The target was a DUF1902 domain-containing protein from Bosea sp.

Target sequence: MDSKLALRVFVSHDAANSVWFVVESDIPGLNVEAPSLDALVEAVTDLAPDLIGDNMRDRDRASSEIAISIRHQLTVKPLQAA

Starting nanobody, numbered sequentially along the chain: QVQLQESGGGLVQAGGSLRLSCAVSGIVLSIEKFYWYRQAPGKQRELVAIIYIDGGLNYADSAKGRFTISRDNTKNTVYLQMDNLKPEDTAVYYCNADDGETEYWGQGTQVTVSS

Folding the sequences together gives this model.
């Protein structure tokens, strides 16, 4: 198994303005905003190869695929058990 | 064949605003995204903003929070609204379109921000 480097892209949803956006990422220069999560993912997929190559120096001699983890964290309140 | 023409540049004082326009003409069916770039004297051309045909946007770190890219489908025009301008925003601004195979460039519009 080859090792894959996983880069994280944290996203959030502003429901009031109907926009998904990148809050923080391991990829410098990635500041995507989009009207849907699908559009955000497409933009990240399109931009990441160039941004990684331009801004993250020195991928070793191993030319490996790089995994991108898009993460959106939700907070929920459980129903009262009793 | 796609042609791009920028307008809206000029001289503005720091803290001011400008709205750049990129008029798009020709056969545009295959265009997937539009870019704004800029090039200051003595520096390399840098990406400012991208708008995707499906509504996705990306901003360079230097533009985030101050610039807004948008598109008017009825006028075939892409805009760059630039607010809170600073002297370091002085550059020639270029519109660029990409159809996945060929890049199309406008001739640029000068933006000069005085202190």
């Amino acid at each position: 198994m080859d090792s894959k480097l996983a880069l994280r892209v944290f996203v959030s949803h502003d429901a009031a303005n109907s926009v998904w956006f990148v809050v923080e990422s391991d990829i410098p220069g990635l500041n995507v905003e989009a009207p849907s999560l699908d559009a955000l993912v497409e933009a990240v997929t399109d931009l990441a190869p160039d941004l990684i190559g331009d801004n993250m120096r020195d991928r070793d001699r191993a030319s490996s695929e790089i995994a991108i983890s898009i993460r959106h964290q939700l907070t929920v309140k459980p129903l009262q058990a009793a | 064949q796609v042609q791009l023409q920028e307008s809206g540049g000029g001289l503005v004082q720091a803290g001011g605003s400008l709205r750049l326009s990129c008029a798009v003409s020709g056969i545009v069916l295959s265009i997937e995204k539009f870019y704004w770039y800029r090039q200051a004297p003595g520096k390399q051309r840098e990406l400012v903003a991208i708008i995707y045909i499906d509504g996705g946007l990306n901003y360079a770190d230097s533009a985030k929070g101050r610039f807004t890219i948008s598109r008017d489908n009825t006028k075939n025009t892409v805009y760059l609204q630039m607010d809170n301008l600073k002297p370091e925003d002085t550059a020639v601004y270029y519109c660029n379109a990409d159809d996945g195979e060929t890049e199309y460039w406008g001739q640029g519009t000068q933006v000069t921000v005085s202190s």

Every structure and binding outcome described here came from computation, and none was measured experimentally.

## Mutant 1

The starting nanobody, the first template, received three mutations: lysine 33 to threonine, asparagine 58 to leucine and tyrosine 59 to arginine. Lys33, in CDR1, had formed a salt bridge with target Asp46. In CDR2, Asn58 had hydrogen-bonded to the target backbone at Gly29, Asn31 and Val32, and the Tyr59 backbone to target Asn31. Predicted affinity fell sharply. No reliable complex emerged, possibly because several polar contacts were disturbed together.

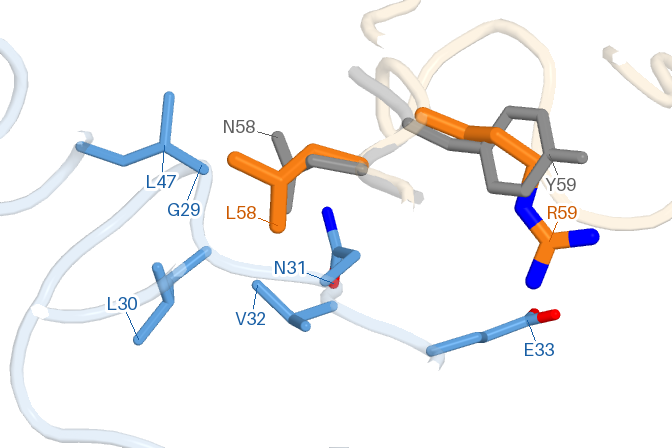
Leu58 and Arg59 overlaid on the template pose near target Asn31 and Val32, with old side chains gray, new ones orange and target residues blue. These views use one predicted model apiece and draw its polar contacts as dashes; the text counts only contacts that most of the models share.

## Mutant 2

Lysine 33 to histidine was paired with leucine 57 to histidine. Besides the Lys33 salt bridge, this involved a backbone hydrogen bond between Leu57, in CDR2, and target Glu33. The mutant was predicted to bind far worse and could not be placed reliably. Histidine, shorter and mostly uncharged, may have substituted poorly for lysine.

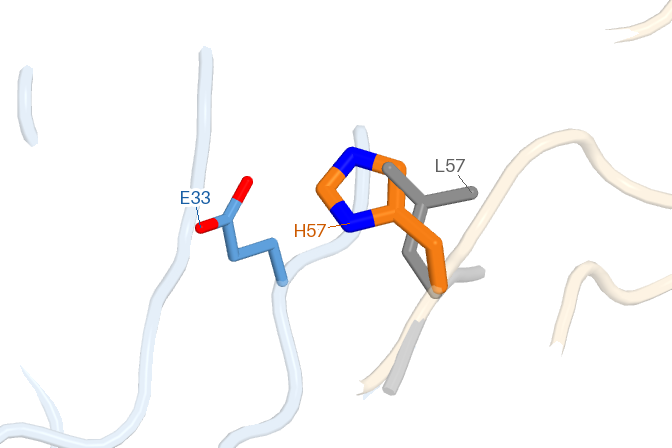
His57 overlaid on the template pose beside target Glu33.

## Mutant 3

Glycine 55 to aspartate altered a CDR2 residue that only grazed target Glu33, Ala34 and Pro35. Computed binding went down. Asp55 packed against target Pro35, and binder Asp54 against target Ala39, but another negative charge near an acidic surface, or lost glycine flexibility, probably outweighed these contacts.

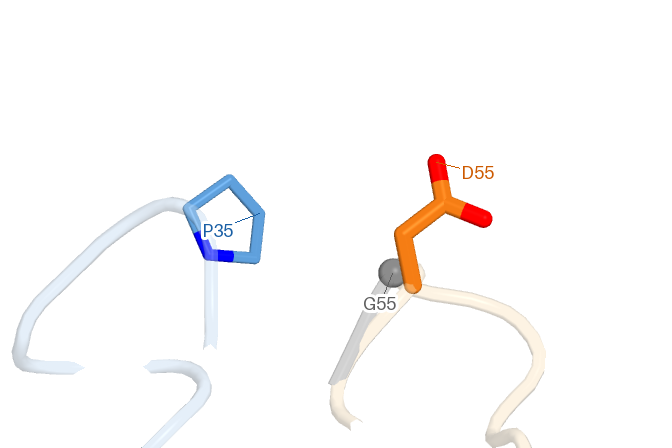
Asp55 beside target Pro35.

## Mutant 4

The mutations were aspartate 54 to isoleucine, glycine 55 to tyrosine and leucine 57 to asparagine. Asp54 had lain near the like-charged target Glu42, Gly55 near target Pro35, and Leu57 along target Glu33. The modelled interaction became much weaker, with no dependable pose. Any relief of repulsion may have been overwhelmed by crowding or altered loop shape.

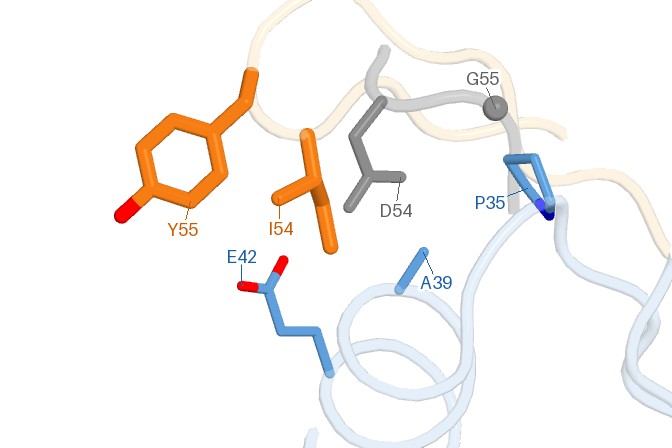
Ile54 and Tyr55 overlaid on the template pose near target Pro35, Ala39 and Glu42.

## Mutant 5

Tyrosine 52 to lysine was combined with aspartate 54 to tyrosine, both in CDR2. Tyr52 had packed on the target helix at Ala43, Asp46 and Leu47 and hydrogen-bonded to Asp46, while Asp54 sat near target Glu42. Predicted affinity rose, and this mutant became the template.

Lys52 formed salt bridges with target Glu42 and Asp46 and packed on Ala43, whereas Tyr54 only brushed Glu42. Binder Lys33 gained packing on target Leu47, and Tyr59 a backbone-to-backbone hydrogen bond with target Asn31. Adding a positive charge and removing a negative one probably suited the acidic helix, although the two contributions could not be separated.

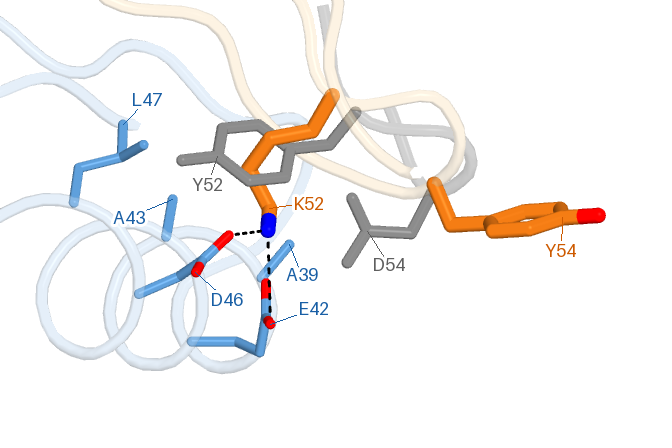
Lys52 and Tyr54 with target Glu42, Ala43 and Asp46.

## Mutant 6

The new template received lysine 33 to arginine, glycine 55 to leucine and tyrosine 59 to asparagine. Lys33 had contacted target Asp46 and Leu47, Gly55 had skimmed target Pro35 and Ala39, and Tyr59 had bonded to target Asn31 and packed on Glu33. Computed binding dropped steeply, leaving the pose uncertain. Since arginine retained the charge, side-chain shape may have been responsible.

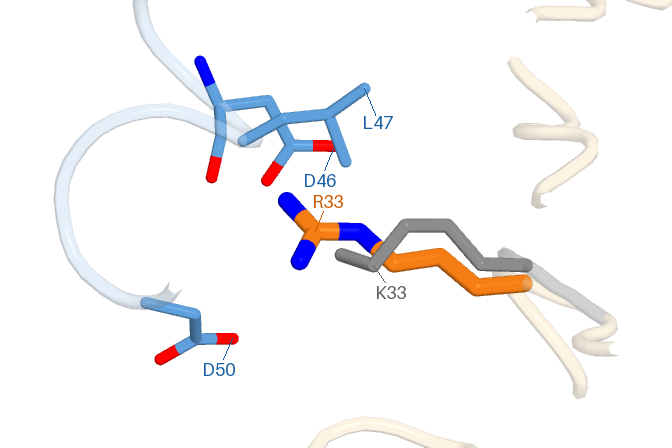
Arg33 overlaid on the template pose near target Asp46 and Leu47.

## Mutant 7

Lysine 33 to leucine accompanied glycine 55 to tryptophan and glycine 56 to serine. Lys33 had paired with target Asp46, and both glycines lay lightly against the target, Gly56 at Glu33, Ala34 and Ala43. Binding was predicted to be far worse, and no convincing complex formed. Leucine could not make the salt bridge, and tryptophan may have crowded the loop.

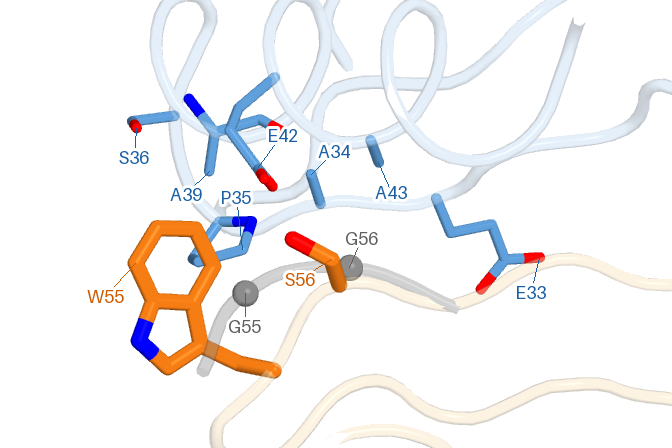
Trp55 and Ser56 overlaid on the template pose near target Ala34, Pro35 and Ala39.

## Mutant 8

This mutant carried glycine 55 to glutamate, asparagine 58 to tyrosine and tyrosine 59 to arginine. Gly55 had bordered target Pro35, Asn58 had packed on target Asn31, Val32 and Leu47 alongside its hydrogen bonds, and Tyr59 had bonded to Asn31. The modelled interaction weakened greatly and its geometry was unresolved. An acid at position 55 was again a plausible contributor.

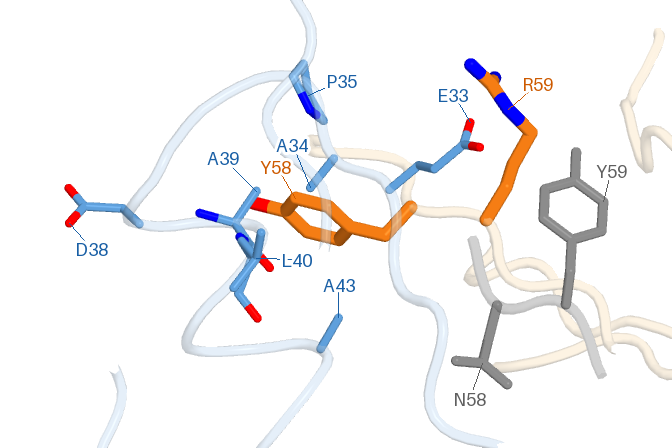
Tyr58 and Arg59 overlaid on the template pose, with target Glu33, Ala34 and Pro35.

## Mutant 9

The changes were isoleucine 50 to threonine, glycine 55 to aspartate and tyrosine 59 to glutamate. Ile50, in CDR2, had packed on target Leu47, with Gly55 near target Pro35 and Tyr59 against target Glu33. Predicted affinity fell heavily, and no pose was trustworthy. Two added carboxylates may have been repelled by the acidic target.

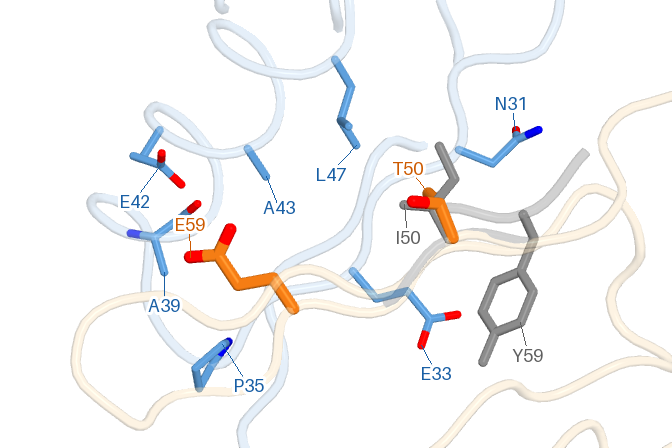
Thr50 and Glu59 overlaid on the template pose, with target Asn31, Glu33 and Leu47.

## Mutant 10

Lysine 33 to asparagine and asparagine 58 to methionine replaced the partners of target Asp46 and of the target backbone around Asn31, respectively. Computed binding went far down, without a settled complex. The simultaneous loss of a salt bridge and side-chain hydrogen bonds was a possible cause.

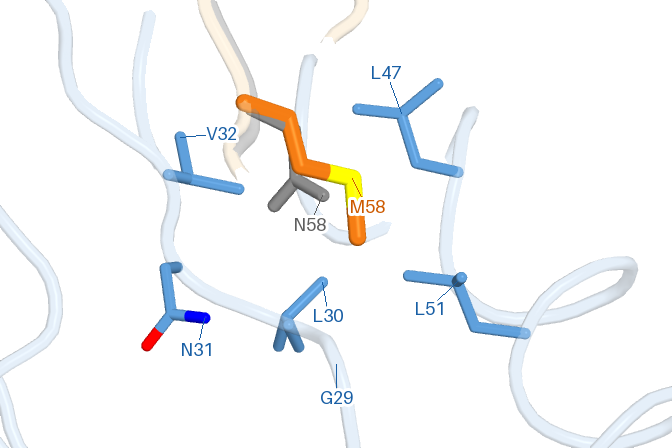
Met58 overlaid on the template pose near target Asn31, Val32 and Leu47.

## Mutant 11

Lysine 52 to asparagine was tested with asparagine 58 to histidine. Lys52 had bridged target Glu42 and Asp46, and Asn58 had bonded to the target backbone. The mutant was predicted to bind much worse, in no well-defined orientation. Asn52 was perhaps too short to reach the acids.

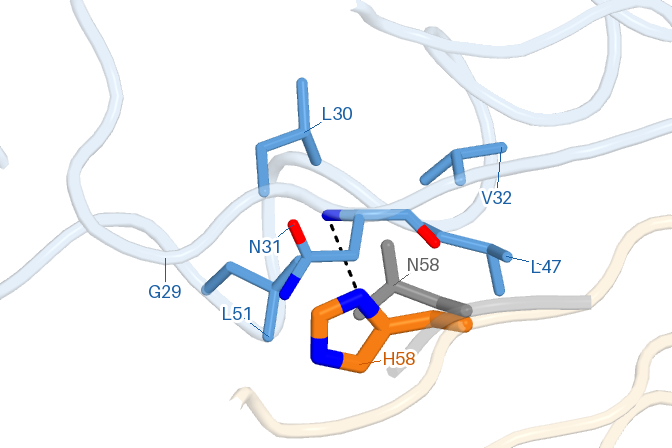
His58 near target Asn31, Val32 and Leu47.

## Mutant 12

Tyrosine 54 to phenylalanine, glycine 55 to leucine and leucine 57 to aspartate were made together. The original residues had lightly touched target Glu42, skimmed target Pro35 and bonded to target Glu33, respectively. The modelled interaction was far weaker and the placement unreliable. Bulk at position 55 or a negative charge near target Glu33 could have contributed.

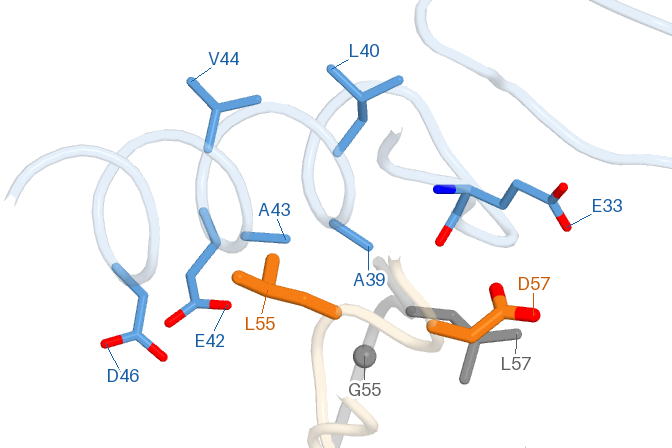
Leu55 and Asp57 overlaid on the template pose, with target Glu33, Ala39 and Glu42.

## Mutant 13

Asparagine 58 to valine, made alone, removed the amide that bonded to the backbone of target Gly29, Asn31 and Val32. Predicted affinity dropped sharply, and no credible pose remained. Valine could not make those bonds and was probably too small to compensate by packing on target Val32 and Leu47.

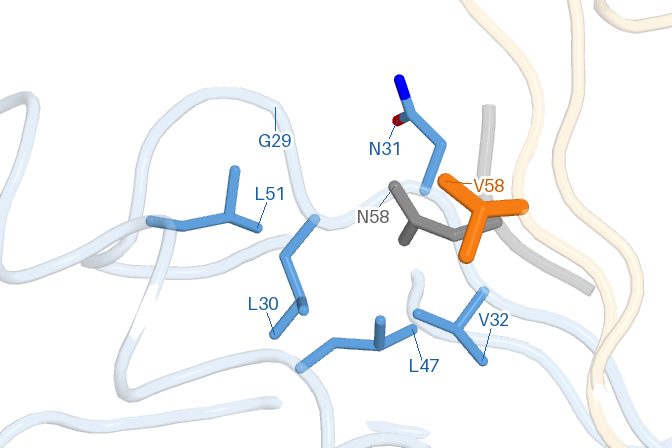
Val58 near target Gly29, Val32 and Leu47.

## Mutant 14

Leucine 57 to glutamate changed only the residue whose backbone paired with target Glu33. Computed binding fell a long way, with the complex poorly defined. Glutamate retained the backbone atoms needed for that bond, so the likely causes were charge repulsion and loss of a hydrophobic side chain.

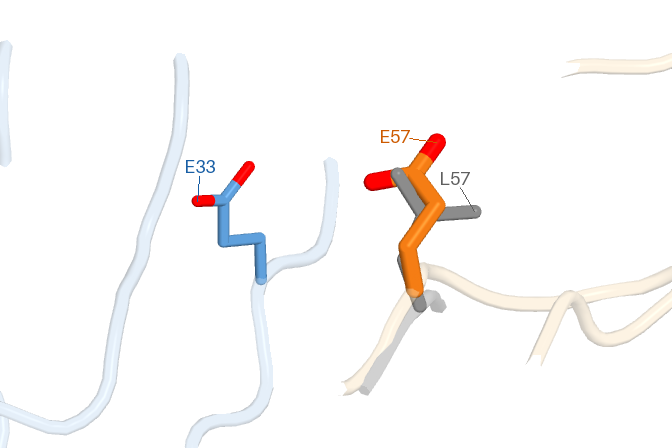
Glu57 overlaid on the template pose beside target Glu33.

## Mutant 15

Isoleucine 50 to tryptophan joined asparagine 58 to serine and tyrosine 59 to valine. Ile50 and Asn58 had both packed on target Leu47, and Tyr59 had lain along target Asn31 and Glu33. The mutant was predicted to bind far worse and lacked a dependable pose. Tryptophan may have been too large, or the other two replacements too small.

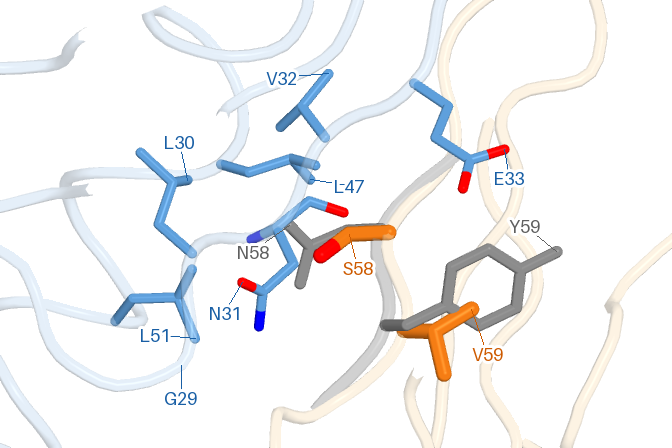
Ser58 and Val59 overlaid on the template pose near target Asn31, Val32 and Glu33.

## Mutant 16

The mutations were lysine 52 to leucine, leucine 57 to glutamate and asparagine 58 to valine. The old residues had engaged the target's helix acids, Glu33 and backbone around Asn31, respectively. The modelled interaction weakened severely, and the nanobody could not be positioned with certainty. Glu57 and Val58 had each done this alone, so little could be inferred about Leu52.

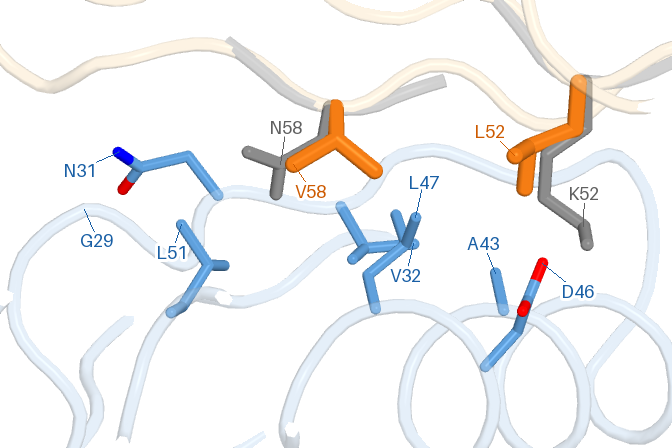
Leu52 and Val58 overlaid on the template pose near target Val32, Asp46 and Leu47.

## Mutant 17

Tyrosine 35 to phenylalanine altered a CDR1 residue with no persistent target contact, and isoleucine 50 to lysine one that packed on target Leu47. Predicted affinity fell steeply, with no reliable complex. Placing a charge against leucine was probably costly, though an indirect effect of Phe35 remained possible.

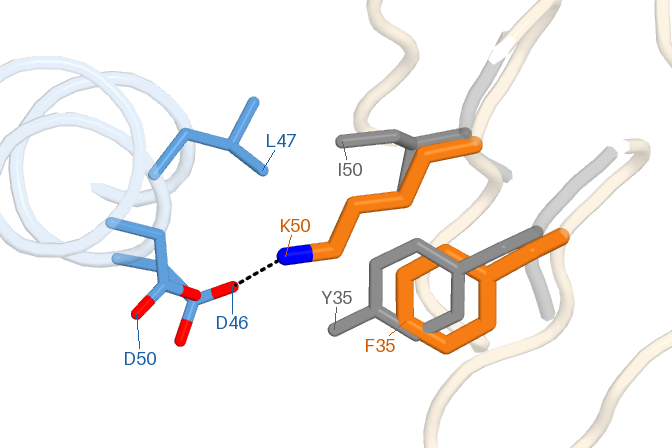
Lys50 and Phe35, with target Asp46, Leu47 and Asp50.

## Mutant 18

Glycine 56 to alanine added a methyl group where the binder had grazed target Glu33, Ala34 and Ala43. Computed binding went up, and the mutant became the template. Ala56 additionally brushed target Pro35 and Ala39, while binder Asn58 lost its packing on target Asn31. These light contacts did not clearly explain the gain, but the methyl may have filled a small gap or steadied the loop.

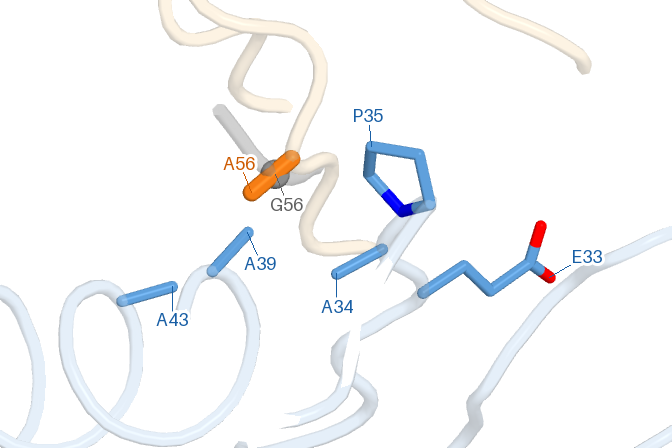
Ala56 among target Glu33, Ala34, Pro35, Ala39 and Ala43.

## Mutant 19

Lysine 52 to tryptophan, isoleucine 53 to threonine and asparagine 58 to phenylalanine were introduced together. Lys52 had bridged target Glu42 and Asp46, Ile53 had no lasting target contact, and Asn58 had bonded to the target backbone and packed on Val32 and Leu47. The modelled interaction grew stronger, and all three mutations were kept.

Trp52 packed on target Ala43 and Leu47 and hydrogen-bonded to Asp46. Phe58 packed on target Val32 and Leu47 without the former hydrogen bonds, and Thr53 still made no steady contact. Binder Tyr54 gained packing on target Ala39 and Glu42 and a hydrogen bond to the Ala43 backbone. Binder Ile50 lost its packing on target Leu47, and Lys64 a hydrogen bond to target Asn31. Aromatic burial around Leu47 probably repaid the lost polar contacts, although no single mutation could be credited.

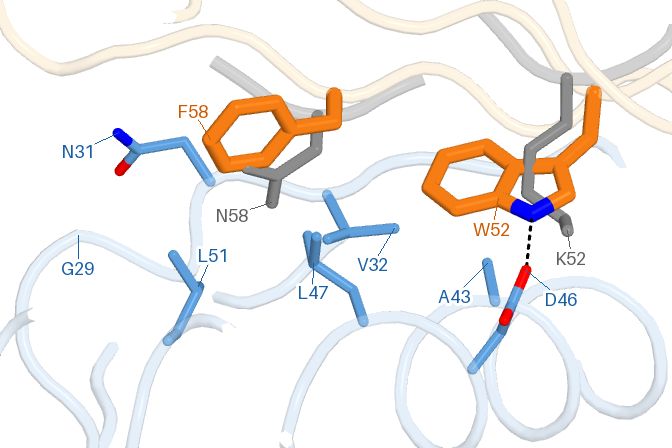
Trp52 and Phe58 with target Val32, Ala43, Asp46 and Leu47.

## What the predictions favored

Mutant 19 was the best design, with a confidently modelled interface and far higher predicted affinity than the starting nanobody. It carried Trp52, Thr53, Tyr54, Ala56 and Phe58.

Final sequence: QVQLQESGGGLVQAGGSLRLSCAVSGIVLSIEKFYWYRQAPGKQRELVAIIWTYGALFYADSAKGRFTISRDNTKNTVYLQMDNLKPEDTAVYYCNADDGETEYWGQGTQVTVSS

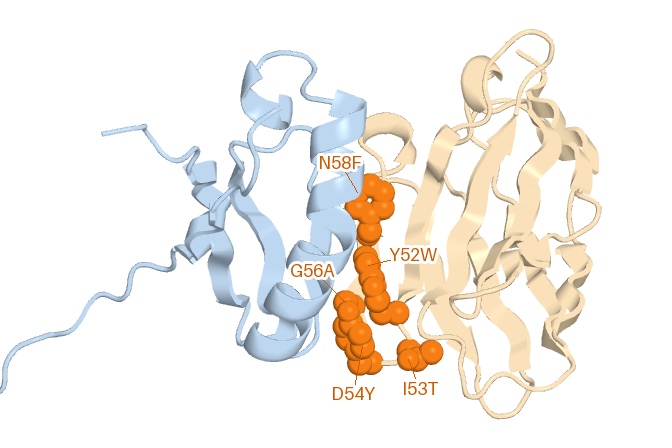
The final complex, with the target pale blue, the binder pale orange and side chains differing from the start as orange spheres.

Against the target helix, the predictions favored Lys33 paired with target Asp46, a long hydrogen-bond donor at binder position 52, and tyrosine rather than aspartate at 54. Along the target strand, they favored backbone pairing of Leu57 with target Glu33 and of Tyr59 with target Asn31, which framework Asp61 and Lys64 also contacted. Between these regions, Trp52 and Phe58 together covered the hydrophobic target residues Val32, Ala43 and Leu47, and a small Ala56 fitted against target Ala34.

The clearest changes to avoid were aspartate at binder position 55, glutamate at 57 and valine at 58, each of which lowered predicted affinity alone. Replacing Lys33, Ile50 or Tyr59, or adding bulk at Gly55, was also disfavored, but only ever in combination with other mutations.